Nanobody mutations against a putative bacterial oxidoreductase

The target was a putative oxidoreductase from bacteria, possibly a single domain of it: MSQPLSFVVLGATGGIGSELCRRLAAKGARLTIGGRNESKLAELAAELRAHAYVVDATQGDQVDRLFDEAIRVNGVIHGVAHCVGSLLLKPAHLTSDAEWSATLETNLTSAFFTVRAAARTMMRLGDL

The starting nanobody, numbered sequentially along its chain like the target: EVQLVESGGGLVQAGGSLRLSCVASGITIGNGMMAWYRQPPGNERDWVATIGRNTSVYADSVKGRFTVSRDNAKNTLYLQMNSLEPEDTATYYCWDNYNNIWGQGTLVTVSS

Predicted complex (target, then binder):
């Protein structure tokens, strides 16, 4: 007897993230969804009956906490989707150090935190 | 044991008001995400309202008429329902997102 697959989705309230969540839920997946916007997250969680946690993916401890909660609720994680990102459409000579740093945090550092949390969690659970 | 118990349902005339309560035991509801759903006779369970740490969101069909709130001292979630319509007739359920726990439901019947 097969059990529903369990996914963690970060950036769940964005365009790509929310569409992915809807498609996974339509296939019977159990979802743990994370995002910064509480109102949008609450609406999506209600729509999909998903477990939801407000997280800032640029904060490694919050990402770790999301994965801990996914394990507490579902016992297992079969897949992870990192839908966090932003596009900086600005010429290089007009981009401030602060804008560049924020772009790296959102697009690169957050992805590392997700991969790190997933690796630690899935290695503890073994190959599932 | 963790339980959610709804109460406050009953028969009310259209235009009337009711306040539903959902008392949690075995957990502290705190600022966690919690919701109200309803199941009209012969239909699926529909979302009504969600309360989070800093916000409350409502289904379009109940906006302006229903208010979700909670009282942490009483470990209780509330749904204030005003301007009730016959279409609001349903069994109302409380849901705790963190633990994925449902209450047993309380019946609301709105007569025309």
């Amino acid at each position: 007897m097969s059990q529903p697959l369990s996914f963690v989705v970060l950036g769940a309230t964005g365009g790509i993230g929310s569409e992915l969540c809807r498609r996974l839920a339509a296939k019977g997946a159990r979802l743990t969804i994370g995002g910064r916007n509480e109102s949008k997250l609450a609406e999506l969680a209600a729509e999909l009956r998903a477990h939801a946690y407000v997280v800032d993916a640029t904060q490694g401890d919050q990402v770790d906490r999301l994965f801990d909660e996914a394990i507490r609720v579902n016992g297992v994680i079969h897949g992870v989707a990192h839908c966090v990102g932003s596009l900086l459409l600005k010429p290089a000579h007009l981009t401030s150090d602060a804008e560049w740093s924020a772009t790296l945090e959102t697009n690169l550092t957050s992805a590392f935190f997700t991969v790190r949390a997933a690796a630690r969690t899935m290695m503890r659970l073994g190959d599932l | 044991e963790v339980q959610l118990v709804e109460s406050g349902g009953g028969l009310v005339q259209a235009g009337g008001s009711l306040r539903l309560s959902c008392v949690a035991s075995g957990i502290t509801i705190g600022n966690g995400m919690m919701a109200w759903y309803r199941q009209p006779p012969g239909n699926e369970r529909d979302w009504v309202a969600t309360i989070g740490r800093n916000t409350s969101v409502y289904a379009d069909s109940v906006k302006g008429r229903f208010t979700v709130s909670r009282d942490n001292a009483k470990n209780t979630l509330y749904l204030q329902m005003n301007s009730l319509e016959p279409e609001d007739t349903a069994t109302y359920y409380c849901w705790d997102n963190y633990n994925n726990i449902w209450g047993q439901g309380t019946l609301v019947t709105v007569s025309s």

All structures and binding outcomes here are computed predictions, and none was tested by experiment.

Applied to the starting design, the first baseline, R53→Y was predicted to disfavor binding. In the binder's CDR2 loop, R53 had made a hydrogen bond through its backbone to target E38. With tyrosine there, no reliable complex could be modelled. Any ordinary side chain could in principle keep a backbone bond, so the bulky ring may have disturbed how the loop sat. The baseline stayed as it was.

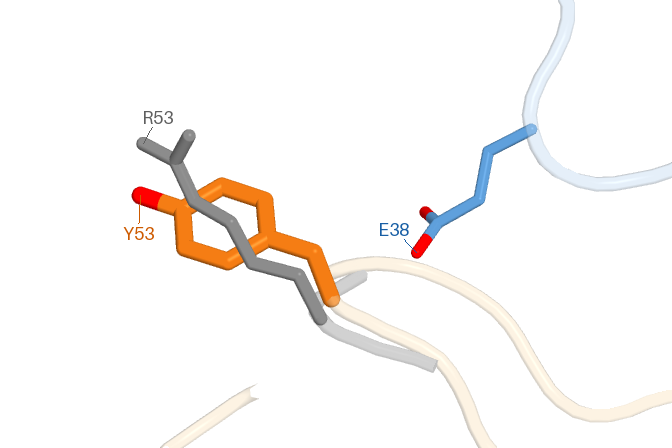
R53→Y beside target E38, with the old side chain in gray, the new one in orange and the target in blue. Here and below, any dashes link polar atoms that lie close in one sampled model; a bond that most other predictions lack is treated as absent in the text.

T55→V rendered the binder far more potent at binding the target, by prediction. T55, also in CDR2, had rested against the target's helical residues E38 and S39 and made a backbone hydrogen bond to E38. Valine kept the packing and lost the bond. It has nearly the shape of threonine, with a methyl replacing the hydroxyl, which suggested that this spot preferred a nonpolar surface. V55 entered the baseline.

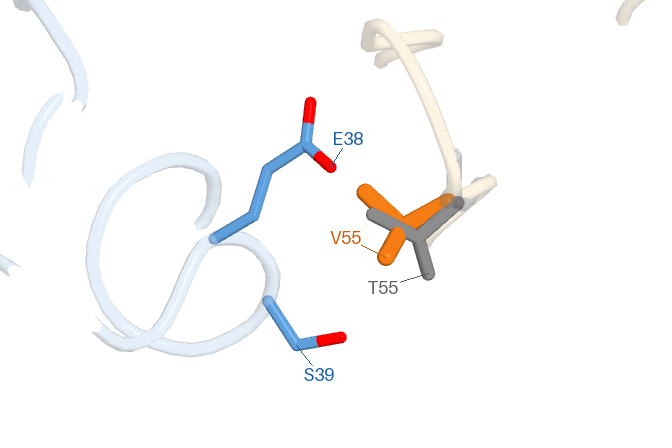
T55→V with target E38 and S39.

Given G52→I, modelled binding dropped sharply. The binder's G52, in CDR2, had only grazed target E38, whereas isoleucine reached target V54. Binder M33 gained a contact with target A45, and binder R53 formed a salt bridge with E38, but R53 and N54 both lost their backbone hydrogen bonds to that glutamate. The added bulk probably displaced the loop, at a cost the new contacts did not repay. Glycine was kept.

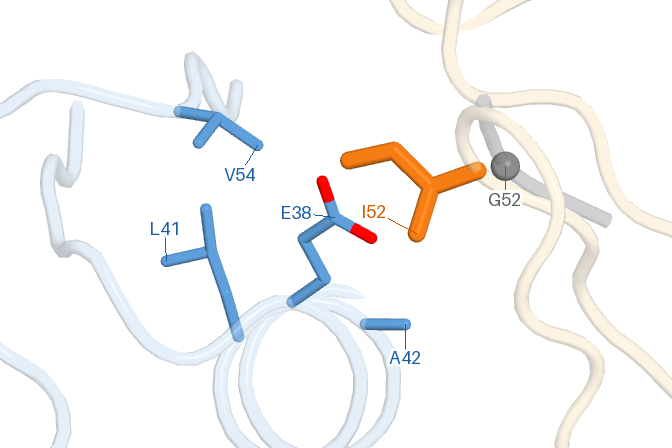
G52→I among target E38, L41, A42 and V54.

Applied to the baseline, N54→G strongly disfavored binding in the prediction. The backbone of binder N54 had been hydrogen bonded to target E38, and the glycine candidate gave no trustworthy pose. Glycine allows a backbone much more freedom, so it may have loosened the turn that faced E38. Asparagine stayed.

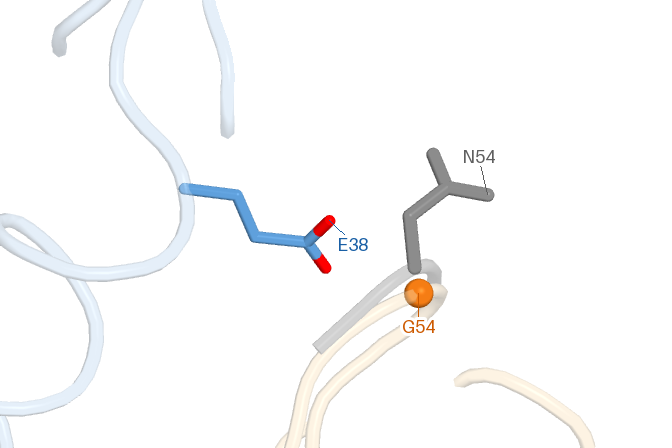
N54→G next to target E38.

Together, G52→D and Y98→R were predicted to render the binder far less potent. Binder G52 had lain just at the edge of target E38. Y98, in CDR3, had leaned against target E69 and R72, with a backbone hydrogen bond to R72. The candidate could not be placed on the target with confidence. Each mutation could have brought like charges together, aspartate near E38 and arginine near R72, but their effects could not be separated. Neither was retained.

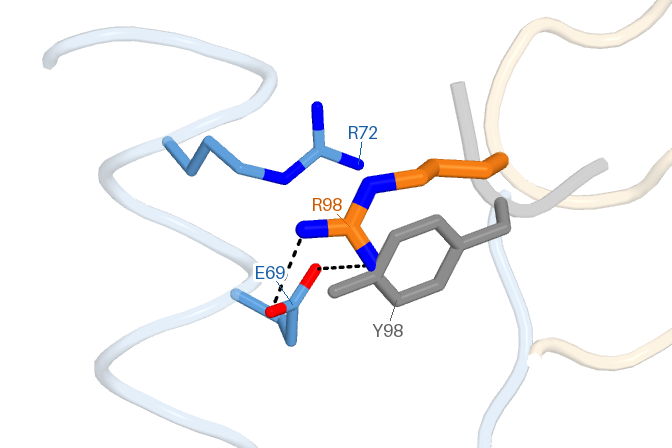
Y98→R with target E69 and R72.

With N97→D, computed binding fell steeply. N97, in the binder's CDR3, had hydrogen bonded to the backbone of target A50 and A52, and had met target H51 through both packing and a backbone bond. Aspartate left no credible complex. It is about the size of asparagine but carries a charge and lacks the amide NH2, so a likely cause was the loss of a hydrogen-bond donor facing the edge of the target's strand. The baseline kept N97.

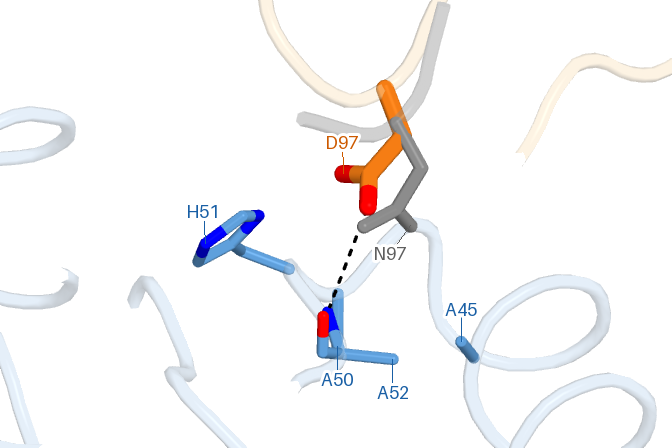
N97→D near target A45, A50, H51 and A52.

Applied together, T50→S and Y98→P favored binding in the model. In CDR2, T50 had pressed against target A42, while the smaller serine only brushed A42 and A46. In CDR3, proline gave up the tyrosine's packing with target E69 and R72 but kept the backbone hydrogen bond to R72. Elsewhere on the binder, framework Y37 gained contact with target R49, and N97 lost its backbone bond to target H51. The contacts did not readily explain the gain, and neither mutation could be credited alone. Both were carried forward.

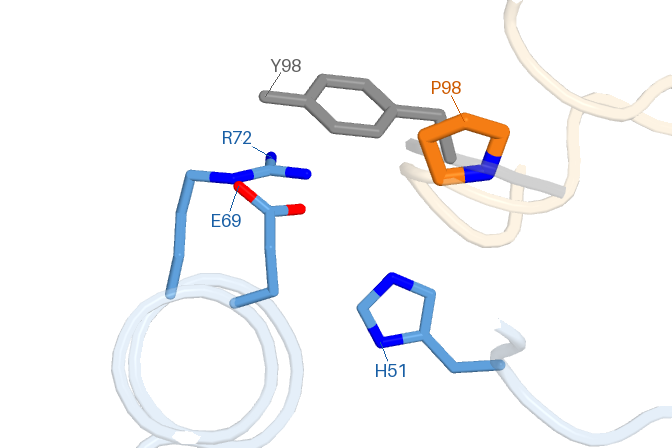
Y98→P with target H51, E69 and R72.

R53→H rendered the binder less potent in the prediction. Histidine preserved the backbone hydrogen bond to target E38. Binder N97 also recovered its backbone bond to target H51, and binder N100 came to rest against that same residue. These contacts did not account for the decline, though the earlier tyrosine result hinted that aromatic rings suited position 53 poorly. Arginine remained.

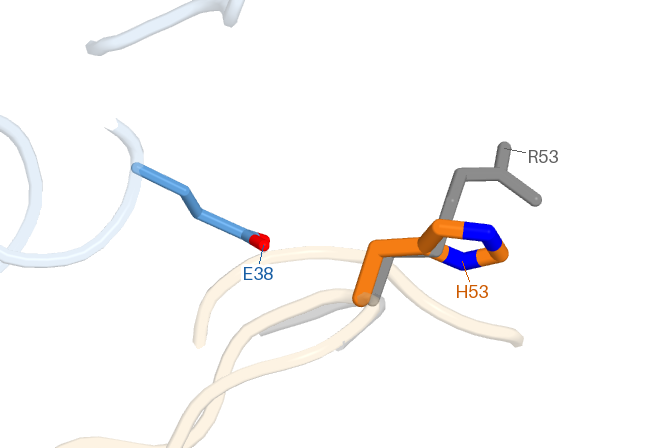
R53→H beside target E38.

Given N97→D and N99→S, predicted binding dropped a long way. Binder N97 had been bonded to the backbone of target A50 and A52 and had lain against H51, while N99, further along CDR3, had hydrogen bonded to target R72. No dependable pose emerged. N97→D alone had done the same to the previous baseline and could have been sufficient here, leaving the effect of the serine unknown. Both mutations were discarded.

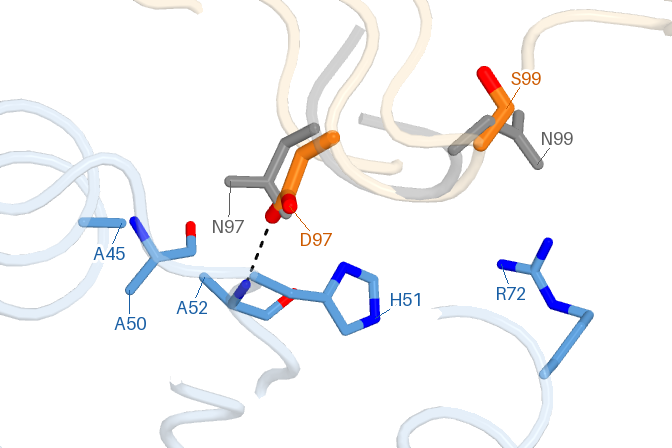
N97→D and N99→S with target A45, A50, H51, A52 and R72.

On this baseline, the reversion V55→T was computed to disfavor binding. Threonine touched target E38 and S39 as valine had, and it restored the backbone hydrogen bond to E38. The extra bond did not make a better design, which supported the inference that a nonpolar side chain mattered more at this position. Valine stayed.

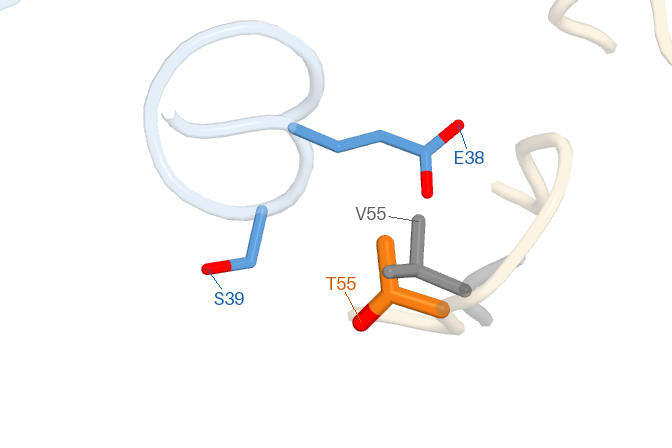
V55→T with target E38 and S39.

M33→F made the binder more potent, according to the prediction. In CDR1, methionine had contacted target A42 and A52. Phenylalanine kept those contacts and extended to target E38, L41 and V54, spanning the helix and the neighboring strand. A broad, rigid ring plausibly covered this mostly hydrophobic patch better than a slim, flexible chain. F33 joined the baseline.

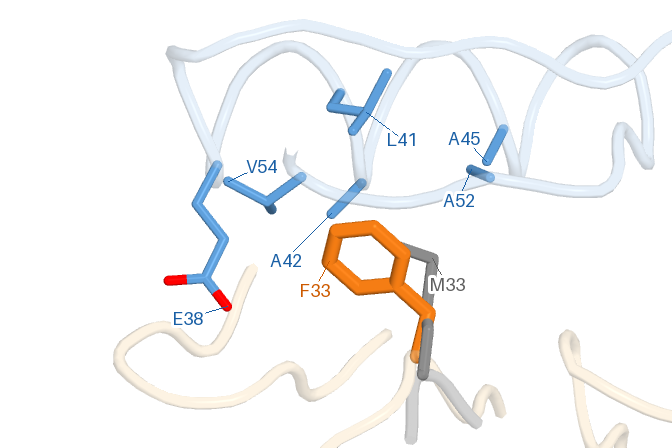
M33→F among target E38, L41, A42, A45, A52 and V54.

Given R53→E, expected binding stayed about level. The backbone hydrogen bond to target E38 survived, although binder F33 lost touch with target V54. Reversing the charge beside a target glutamate had little effect, which implied that the arginine's positive charge contributed little. The baseline was unchanged.

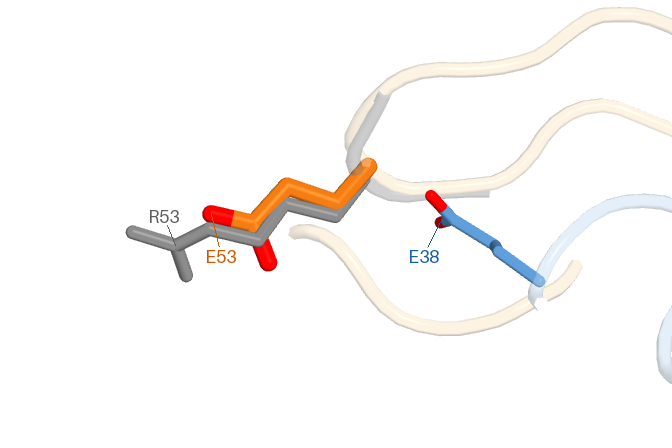
R53→E beside target E38.

Applied as a pair, R53→P and V55→T were predicted to disfavor binding. Proline, which has no backbone NH, lay against target E38 without the hydrogen bond R53 had made. Threonine kept valine's packing with E38, bonded to it through the backbone, and replaced the packing with target S39 by a hydrogen bond. Binder N54 gained a further bond to E38, and binder Y37 lost its packing with target A46. Since V55→T had already scored a loss alone, the proline's share was uncertain. Neither was adopted.

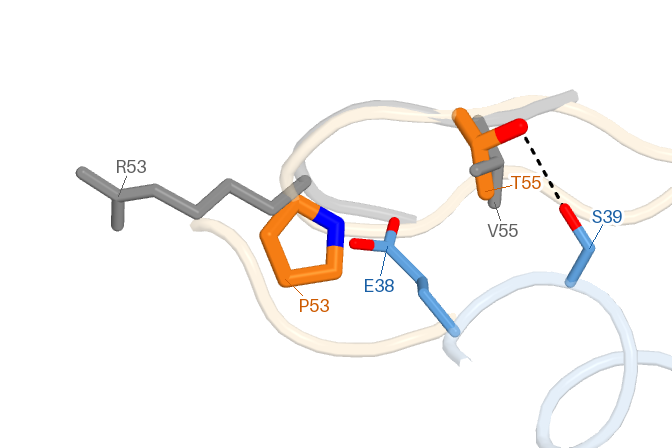
V55→T and R53→P with target E38 and S39.

P98→G left the binder neither clearly more nor less potent in the model. In this baseline, the proline's backbone had hydrogen bonded to target H51 and R72, and glycine kept only the bond to R72. That such different residues fared alike suggested that position 98 served mainly through its backbone and did not depend on proline's rigidity. Proline was kept.

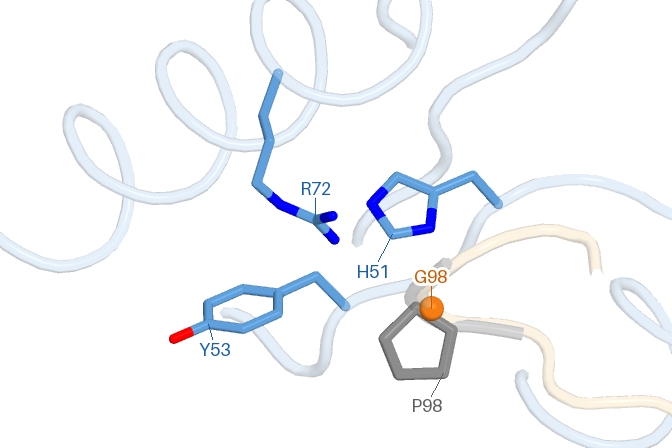
P98→G with target H51, Y53 and R72.

With S50→L, predicted binding held roughly steady. Leucine settled against target A42 and A46, which the binder's serine had scarcely reached. Binder V57 gained contact with target A42 but lost it with S39, and binder F33 slipped away from target V54. Filling the space appeared to trade some contacts for others. Serine stayed.

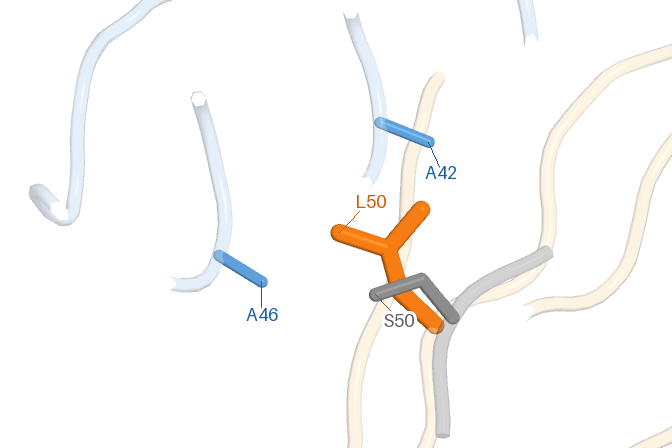
S50→L with target A42 and A46.

Applied to the baseline, V57→L was essentially binding-neutral by prediction. This CDR2 valine had touched target S39 and E43, and the longer leucine touched A42 and E43. Binder F33 lost its packing with target V54, as did binder Y37 with target A46. The larger side chain seemed to shift the fit without improving it, and it was not retained.

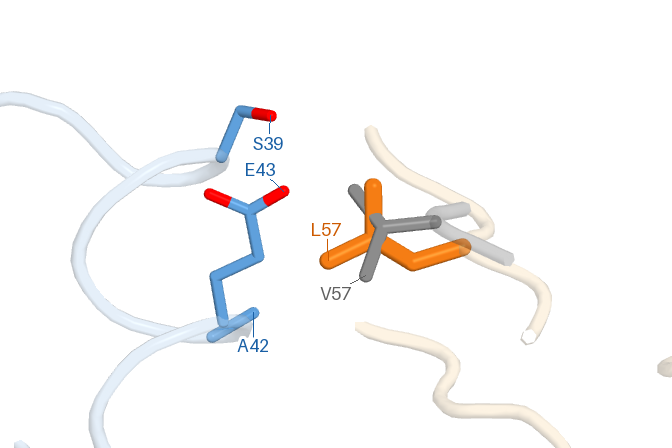
V57→L with target S39, A42 and E43.

The best design overall carried M33→F, T50→S, T55→V and Y98→P. It had a confidently modelled interface and was predicted to bind far better than the start.

Its sequence was: EVQLVESGGGLVQAGGSLRLSCVASGITIGNGFMAWYRQPPGNERDWVASIGRNVSVYADSVKGRFTVSRDNAKNTLYLQMNSLEPEDTATYYCWDNPNNIWGQGTLVTVSS

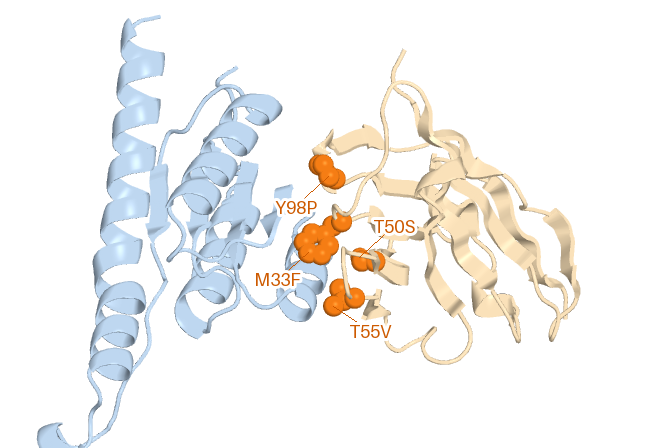
The whole final complex, with the target in pale blue, the binder in pale orange and the side chains that differ from the start as orange spheres.

The predictions favored a binder that covered the target's helix from E38 to A46 and the adjoining loop and strand with well-fitted nonpolar side chains. The clearest choices were a broad aromatic ring at binder position 33, over target L41, A42, A52 and V54, and a small nonpolar branch at 55, against target E38 and S39. Binder Y37, R45, W47, W95 and W102 supplied further contacts around target A45, A46 and R49, but were never varied.

The favored polar contacts ran largely through backbone atoms. Target E38 was best met by a CDR2 loop with glycine at 52 and asparagine at 54, the backbones of 53 and 54 bonding to it. The backbone of target A50 and A52 called for a neutral amide at binder 97, while the backbone of binder 98, along with N99, engaged target R72. There was latitude for serine or leucine at binder 50, arginine or glutamate at 53, valine or leucine at 57, and proline or glycine at 98. The predictions argued against bulk at 52, aromatic rings at 53, glycine at 54, threonine at 55 and aspartate at 97, and an added salt bridge or hydrogen bond did not by itself signal a better design.